A surface that sets acidic side chains beside a nonpolar patch asks two things of a binder: polar partners for the carboxylates, and a close fit over the hydrocarbon next to them. Such a site, on an EfeO-type cupredoxin-like domain-containing protein, was the target of a nanobody. Nothing was tested at the bench, so all structures and effects on binding described here are a model's predictions.

Target sequence: MVKRALAIAGLALSLTMTQALLAASAWAETPTFTLTFKEDGTFEPQRLEVPAGRFKINLINESKVPVEFESLPLRKEKVLGPGLSSFLVFKISKPGEYPFFDDFHQSVKGTLVVKPAQ

Starting nanobody: QVQLQESGGGLVQAGGSLRLSCAASGSTVGDYPVTWYRQAPGKQREWVATMLSDGEIFYASSVEGRFTLSRDNAKNTVYLQMNSLKPEDTAVYYCNLKRRGLHYWGQGTQVTVSS

The predicted pose of the binder on its target:
């Protein structure tokens, strides 16, 4: 009885750890990246690598003026007021390089580099 | 064709008020961001205020509390009410409408604030 109870307890722990690992995998968050608009009118990174599929880009405006993420081929844009943060969610199936810019500081250009999904 | 016409500029003494208008045709002001900029002689263009399509408004710190943006959708016009004007506010004021990655500009209206 005691040895069978210990074996059952050990099996229950093994199943619990296995289920926790599977649950953790199922709860994996959308791949998330950050684009920061700086006080000098630039942003970083200028080349942002992301996987194809669904992903999120956090947008942070550290400047005292409005800024924007804008990509003409993606038809995606978001304006951020001074000092604010926001985000965009993307769903892009086709790998490639997609230009973007800040329409309030058009001289600085960026590239969203969409890699093939794993 | 989108066209913007600014009006309402002029000469005013310090402490006075002016109301600028930006009337649009060929696009609806309520659907796109509208921005006021200003440029004094020999200076770079300075951002003044922006109204987003959802009605959210941002002001430059130098004008906050003194300038107020508003919109009249029936007249397709954005207004910049400028109160407590200072000599530093002297500039040509430009209206900008951003539509689908394109910027449309008016010709500007001169504001001169005498001390």
């Amino acid at each position: 009885m005691v040895k069978r109870a210990l074996a059952i307890a050990g099996l229950a722990l093994s199943l619990t750890m296995t289920q926790a690992l599977l649950a953790a995998s199922a709860w994996a968050e959308t791949p998330t990246f950050t684009l920061t608009f700086k006080e000098d009118g630039t942003f970083e990174p200028q080349r942002l690598e992301v996987p194809a599929g669904r992903f999120k880009i956090n947008l942070i405006n550290e400047s005292k003026v409005p800024v924007e993420f804008e990509s003409l081929p993606l038809r995606k844009e978001k304006v951020l007021g001074p000092g604010l943060s926001s985000f965009l969610v993307f769903k892009i199936s086709k790998p490639g390089e997609y230009p973007f810019f800040d329409d309030f500081h058009q001289s600085v250009k960026g590239t969203l580099v969409v890699k093939p999904a794993q | 064709q989108v066209q913007l016409q600014e009006s309402g500029g002029g000469l005013v003494q310090a402490g006075g008020s002016l109301r600028l208008s930006c009337a649009a045709s060929g696009s609806t002001v309520g659907d796109y961001p509208v921005t006021w900029y200003r440029q004094a002689p020999g200076k770079q263009r300075e951002w003044v205020a922006t109204m987003l399509s959802d009605g959210e408004i941002f002001y430059a710190s130098s004008v906050e509390g003194r300038f107020t943006l508003s919109r009249d959708n029936a007249k397709n016009t954005v207004y910049l009410q400028m109160n407590s004007l200072k000599p530093e506010d002297t500039a040509v004021y430009y209206c900008n409408l951003k539509r689908r990655g394109l910027h449309y500009w008016g010709q500007g209206t001169q504001v001169t604030v005498s001390s």

Residues are numbered sequentially along each chain, rather than by an antibody scheme. At the outset, the nanobody's framework residue W47 lay against target V65, P66 and P82, with L52 and F58 of CDR2 covering neighboring nonpolar residues. From CDR3, K98, G101 and H103 engaged the target's acidic groups. This design was the initial baseline.

The first candidate changed L to V at position 52 and F to D at position 58. The leucine had rested on target V79, and the phenylalanine on target G81, P82 and L84. Together the changes were predicted to destabilize the complex severely, and no reliable binding geometry emerged. Shortening one side chain and charging the other probably spoiled the nonpolar fit, although the blame could not be divided.

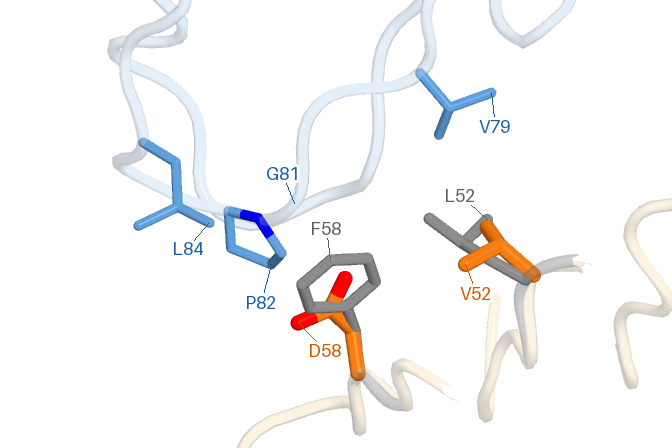
L52V and F58D, overlaid on the baseline pose near V79, G81, P82 and L84, with old side chains in gray, new ones in orange and target residues in blue. Dashes in these pictures mark polar contacts in a single prediction; the discussion ignores those that don't recur across predictions.

In CDR3, a change of G to R at position 101 replaced a residue whose backbone hydrogen-bonded to target E70. It was predicted to destabilize the complex and was dropped. The arginine lay against target L72 and F101 and made a backbone hydrogen bond to target Q106, but the E70 bond disappeared, as did the contact of binder F58 with target L84. Its positive charge also came near target K109, and that repulsion may have helped offset the new packing.

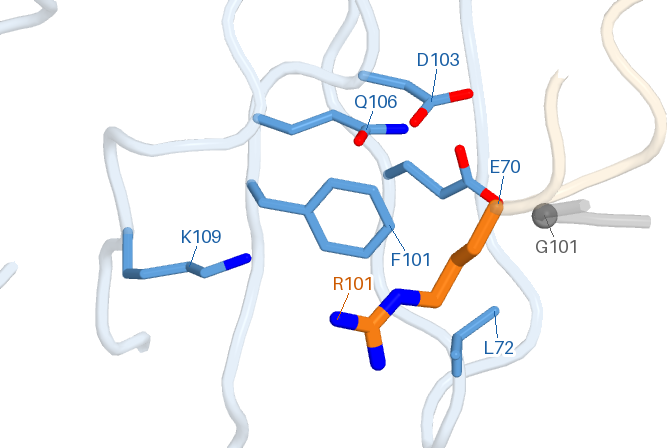
G101R with target E70, L72, F101, Q106 and K109.

Changing F to Y at position 58 added a hydroxyl to the ring covering target G81, P82 and L84. Predicted stability was essentially unchanged, and the baseline kept phenylalanine. Tyrosine touched the same residues, suggesting that the ring did the work.

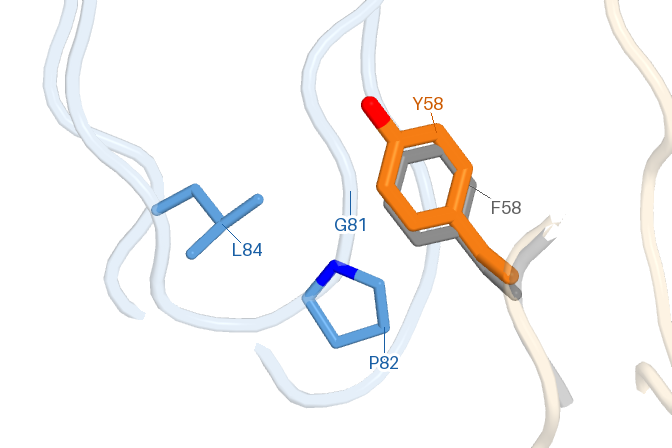
F58Y with target G81, P82 and L84.

Another candidate combined P to I at position 33, in CDR1, with R to P at position 100. The proline had made no consistent contact, and the arginine had only grazed target E70 and L72. This pair was predicted to stabilize the complex and became the baseline. I33 brushed target V79 and F104, P100 settled against target E70 and E77, and binder H103 gained contact with target Q106. Meanwhile, binder F58 lost target L84, and binder K98 lost its salt bridge to target E77. Added packing may have outweighed these losses, but neither change could be credited alone.

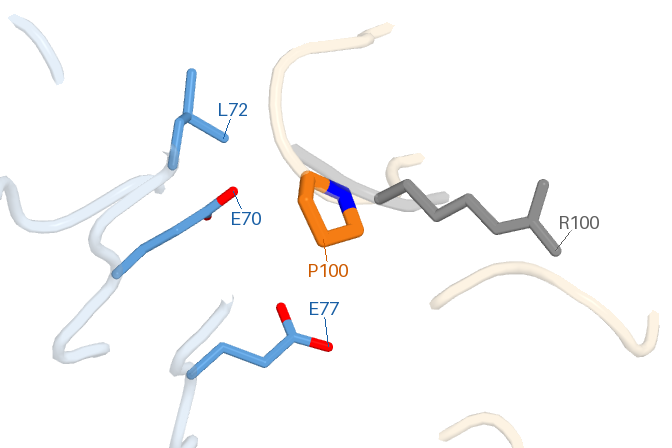
R100P with target E70, L72 and E77.

Next came F to L at position 58 with K to N at position 98. The ring had covered target G81 and P82, while the lysine formed salt bridges with target E68 and D103 and lay against D103 and F104. The model predicted strong destabilization and could not place the nanobody with confidence. Losing the flat ring, the lysine's reach and charge, or both could have been responsible.

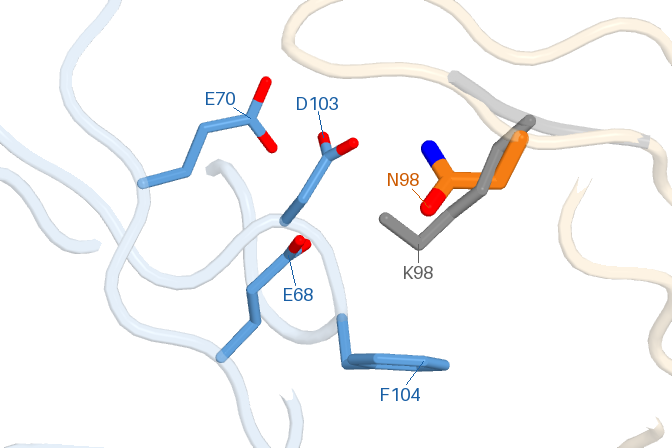
K98N, overlaid on the baseline pose near target E68, E70, D103 and F104.

A single change, F to V at position 58, again removed the ring from target G81 and P82. It was predicted to destabilize the complex greatly, leaving no dependable pose. Nonpolar character was evidently insufficient here. Glycine and proline offer a shallow surface that an aromatic face can cover, and short, branched valine probably could not.

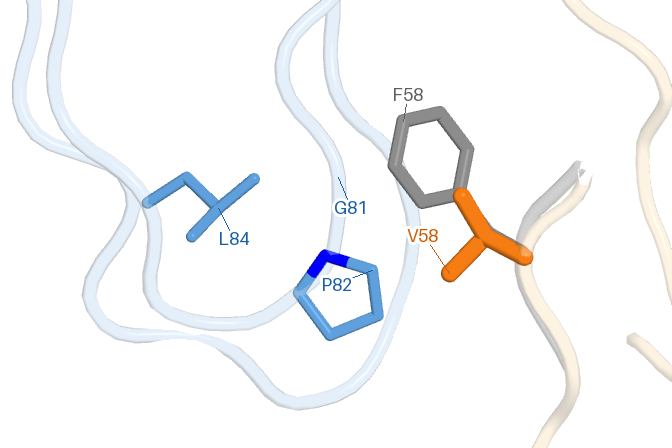
F58V, overlaid on the baseline pose near target G81, P82 and L84.

The changes I to Q at position 33 and T to Q at position 50 were made together. The isoleucine had lightly touched target V79 and F104, and the threonine target P66 and F104. A large predicted destabilization followed, with no credible docking arrangement. Even light contacts can occupy tight spaces, and long polar amides may have been hard to accommodate beside these nonpolar residues.

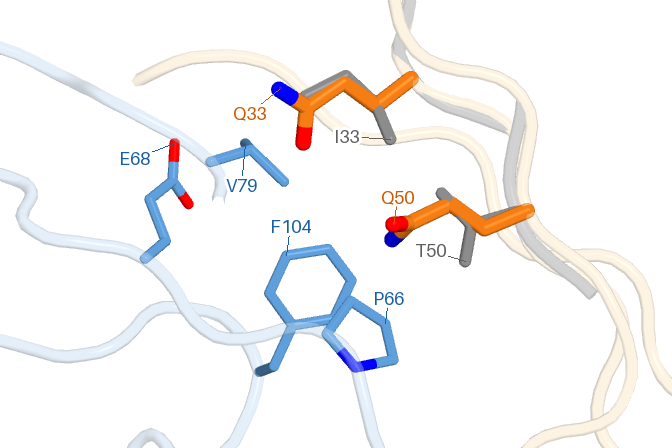
I33Q and T50Q, overlaid on the baseline pose near target P66, E68, V79 and F104.

A change of K to H at position 98 exchanged the side chain that paired with target E68 and D103 and contacted F104. It was predicted to stabilize the complex, and H98 joined I33 and P100 in the baseline. The histidine hydrogen-bonded to target E68 and still packed against D103 and F104. Nearby, binder T50 closed onto target F104, the backbone of binder G101 switched its hydrogen bond from target E70 to D103, and binder P100 left target E77. A compact polar ring may have satisfied the carboxylate while letting its neighbors seat more closely. Salt bridges, which carry a cost in lost hydration, were apparently dispensable.

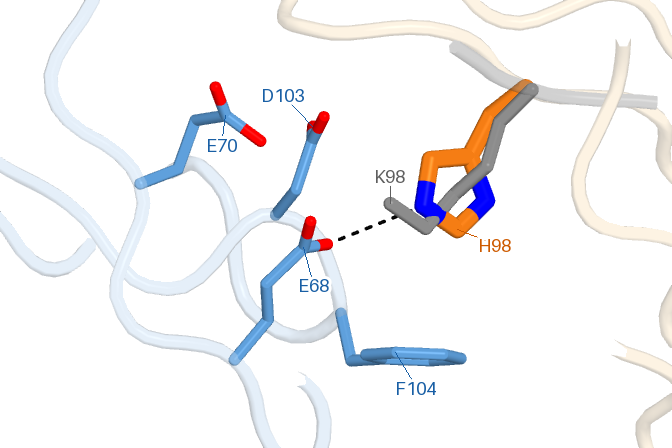
K98H with target E68, E70, D103 and F104.

Changing H to W at position 98 enlarged the ring that bonded to target E68 and lay against D103 and F104. This was predicted to destabilize the complex sharply, and no trustworthy pose was found. Tryptophan can also donate a hydrogen bond, so its bulk and the placement of its donor were the likelier problems.

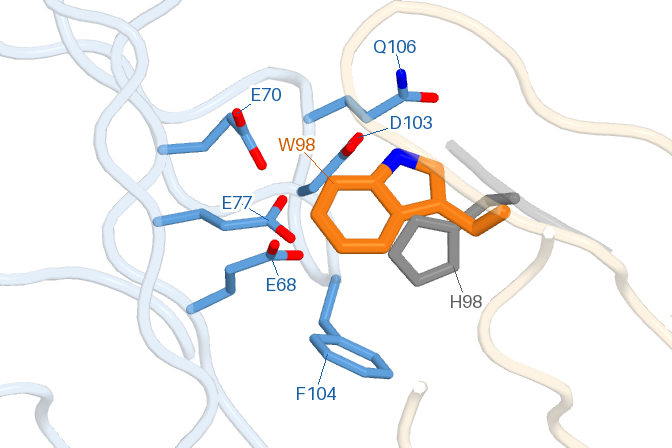
H98W, overlaid on the baseline pose near target E68, E70, D103 and F104.

In CDR2, L to W at position 52 put a large aromatic group in place of the leucine on target V79. The prediction was severe destabilization, without a well-defined complex. Target V79 belongs to a strand, which may have had little freedom to make room.

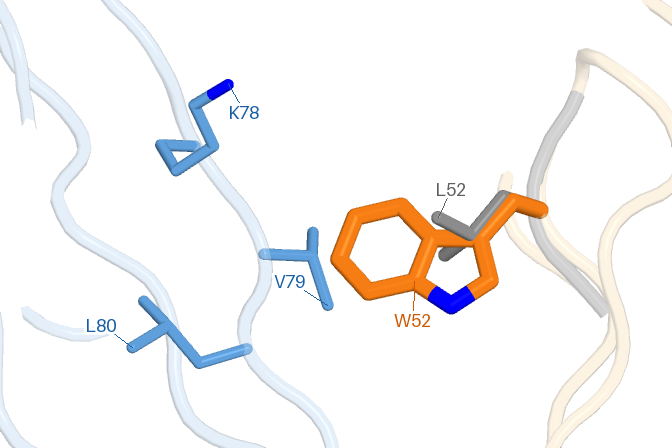
L52W, overlaid on the baseline pose near target K78, V79 and L80.

The change L to F at position 52 offered a smaller ring for the same contact with target V79. It too was predicted to destabilize the complex greatly, and the pose was uncertain. Since phenylalanine is also hydrophobic, leucine's advantage probably lay in its size and branched shape.

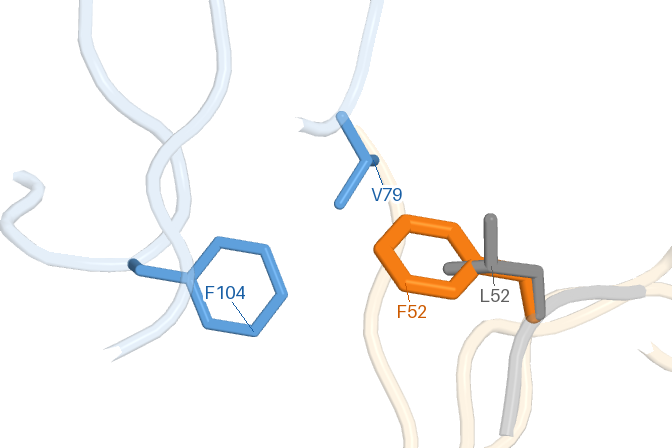
L52F, overlaid on the baseline pose near target V79 and F104.

A further candidate paired I to Y at position 33 with H to I at position 98. The isoleucine had skimmed target E68, V79 and F104, and the histidine had bonded to E68 while touching D103 and F104. Strong destabilization was predicted, with no secure placement of the nanobody. Tyrosine may have crowded the interface, or isoleucine at 98 may have left target E68 without a partner.

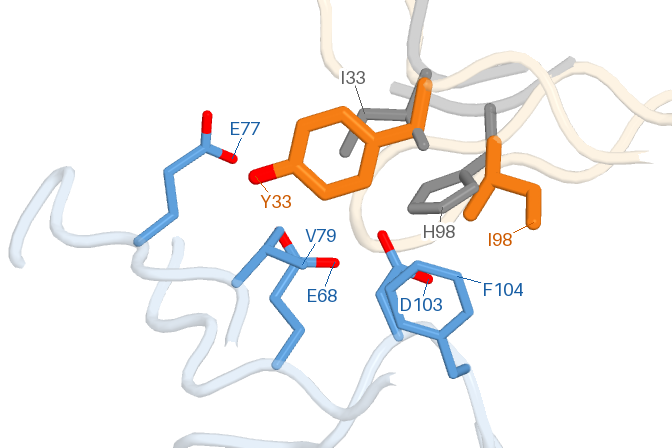
I33Y and H98I, overlaid on the baseline pose near target E68, V79, D103 and F104.

The changes L to H at position 52 and R to Y at position 99 replaced the leucine on target V79 and an arginine in faint contact with target D103. They were predicted to destabilize the complex markedly and were discarded. H52 still touched target V79 and added packing and a hydrogen bond with E77, while Y99 only grazed target D103. However, binder F58 lost target P82. A ring at 52 may have disturbed the seating of CDR2, or the arginine's charge may have been missed near the acids; the contacts did not settle the matter.

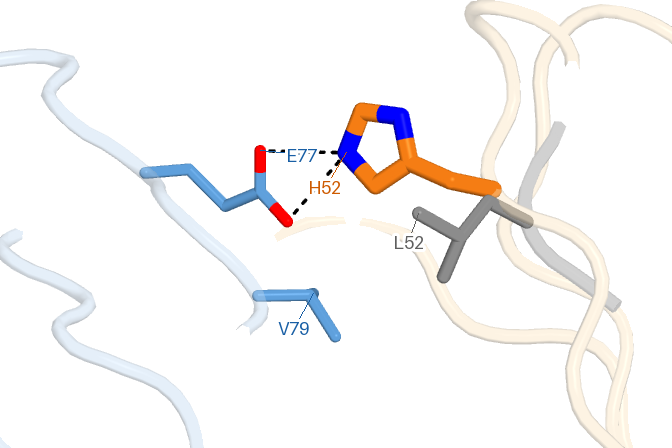
L52H with target E77 and V79.

Changing P to R at position 100 restored the original residue in place of the proline lying against target E70. The change was predicted to stabilize the complex and entered the baseline alongside I33 and H98. The arginine packed against target L72, and the backbone of binder G101 gained a hydrogen bond to target Q106. No salt bridge appeared, so the benefit probably came from the long side chain's packing and a less constrained loop. This hinted that I33 had supplied the earlier paired gain, although position 98 had changed in the meantime.

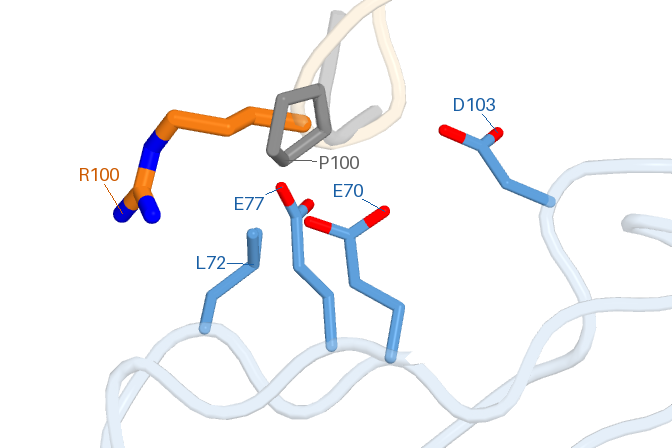
P100R with target E70, L72, E77 and D103.

On this baseline, F to Y at position 58 was revisited, with the phenylalanine covering target G81 and P82. It was predicted to leave stability about the same and was not adopted. Tyrosine kept those contacts and also reached target L84, an addition that apparently counted for little.

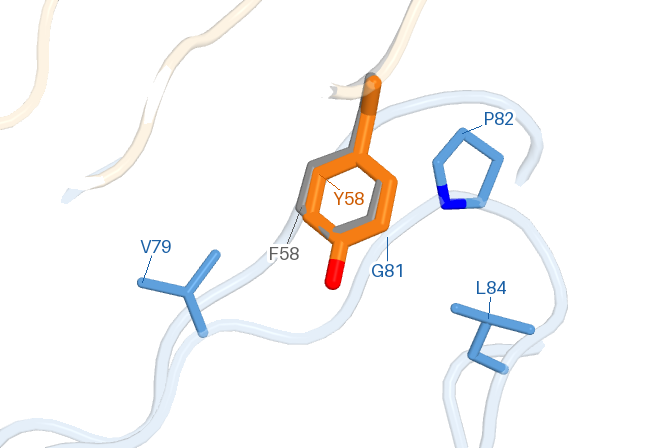
F58Y with target V79, G81, P82 and L84.

Within CDR3, H to F at position 98 was combined with G to N at position 101. The histidine had bonded to target E68 and packed against D103 and F104, while the glycine backbone bonded to target D103 and Q106. The pair was predicted to destabilize the complex heavily, and no convincing pose remained. Phenylalanine cannot replace the bond to E68, and a side chain at 101 may have distorted the loop; either could have contributed.

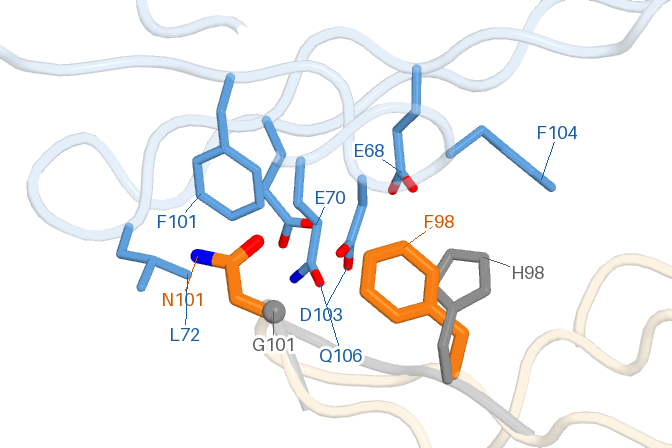
H98F and G101N, overlaid on the baseline pose near target E68, D103, F104 and Q106.

The best design overall was therefore the baseline formed when R100 was restored. It differed from the start only by P to I at position 33 and K to H at position 98, yet was predicted to form a far more stable complex, with a confidently modelled interface.

Final nanobody: QVQLQESGGGLVQAGGSLRLSCAASGSTVGDYIVTWYRQAPGKQREWVATMLSDGEIFYASSVEGRFTLSRDNAKNTVYLQMNSLKPEDTAVYYCNLHRRGLHYWGQGTQVTVSS

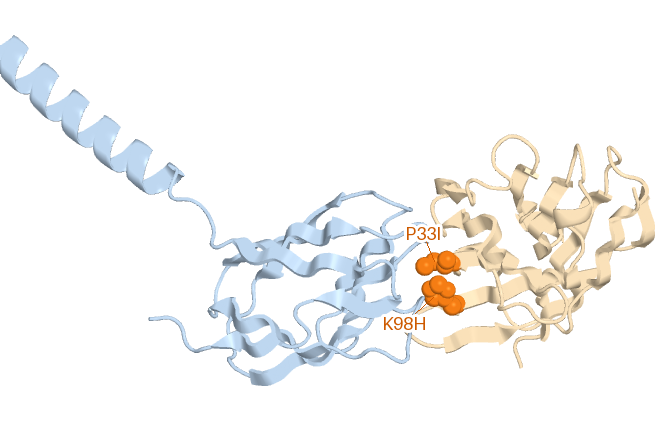
The whole final complex, with the target in pale blue, the nanobody in pale orange and side chains that differ from the start as orange spheres.

On the nonpolar side of this site, the predictions favored an aromatic ring at binder position 58, either F or Y, over target G81 and P82, and leucine at 52 against target V79. Binder W47, never varied, covered target V65, P66 and P82. The best design also had modestly sized side chains at 33 and 50, isoleucine and threonine, near target F104, although neither was changed in isolation.

On the acidic side, the predictions favored a compact hydrogen-bonding histidine at binder position 98 for target E68, arginine at 100 against target L72, and glycine at 101 with its backbone bonded to target D103 and Q106. Binder H103, also never varied, supplied further hydrogen bonds to target D103. Single changes argued against valine at 58, large rings at 52, tryptophan at 98 and arginine at 101. Overall, the model favored matching each side chain to the available shape over simply adding bulk or positive charge.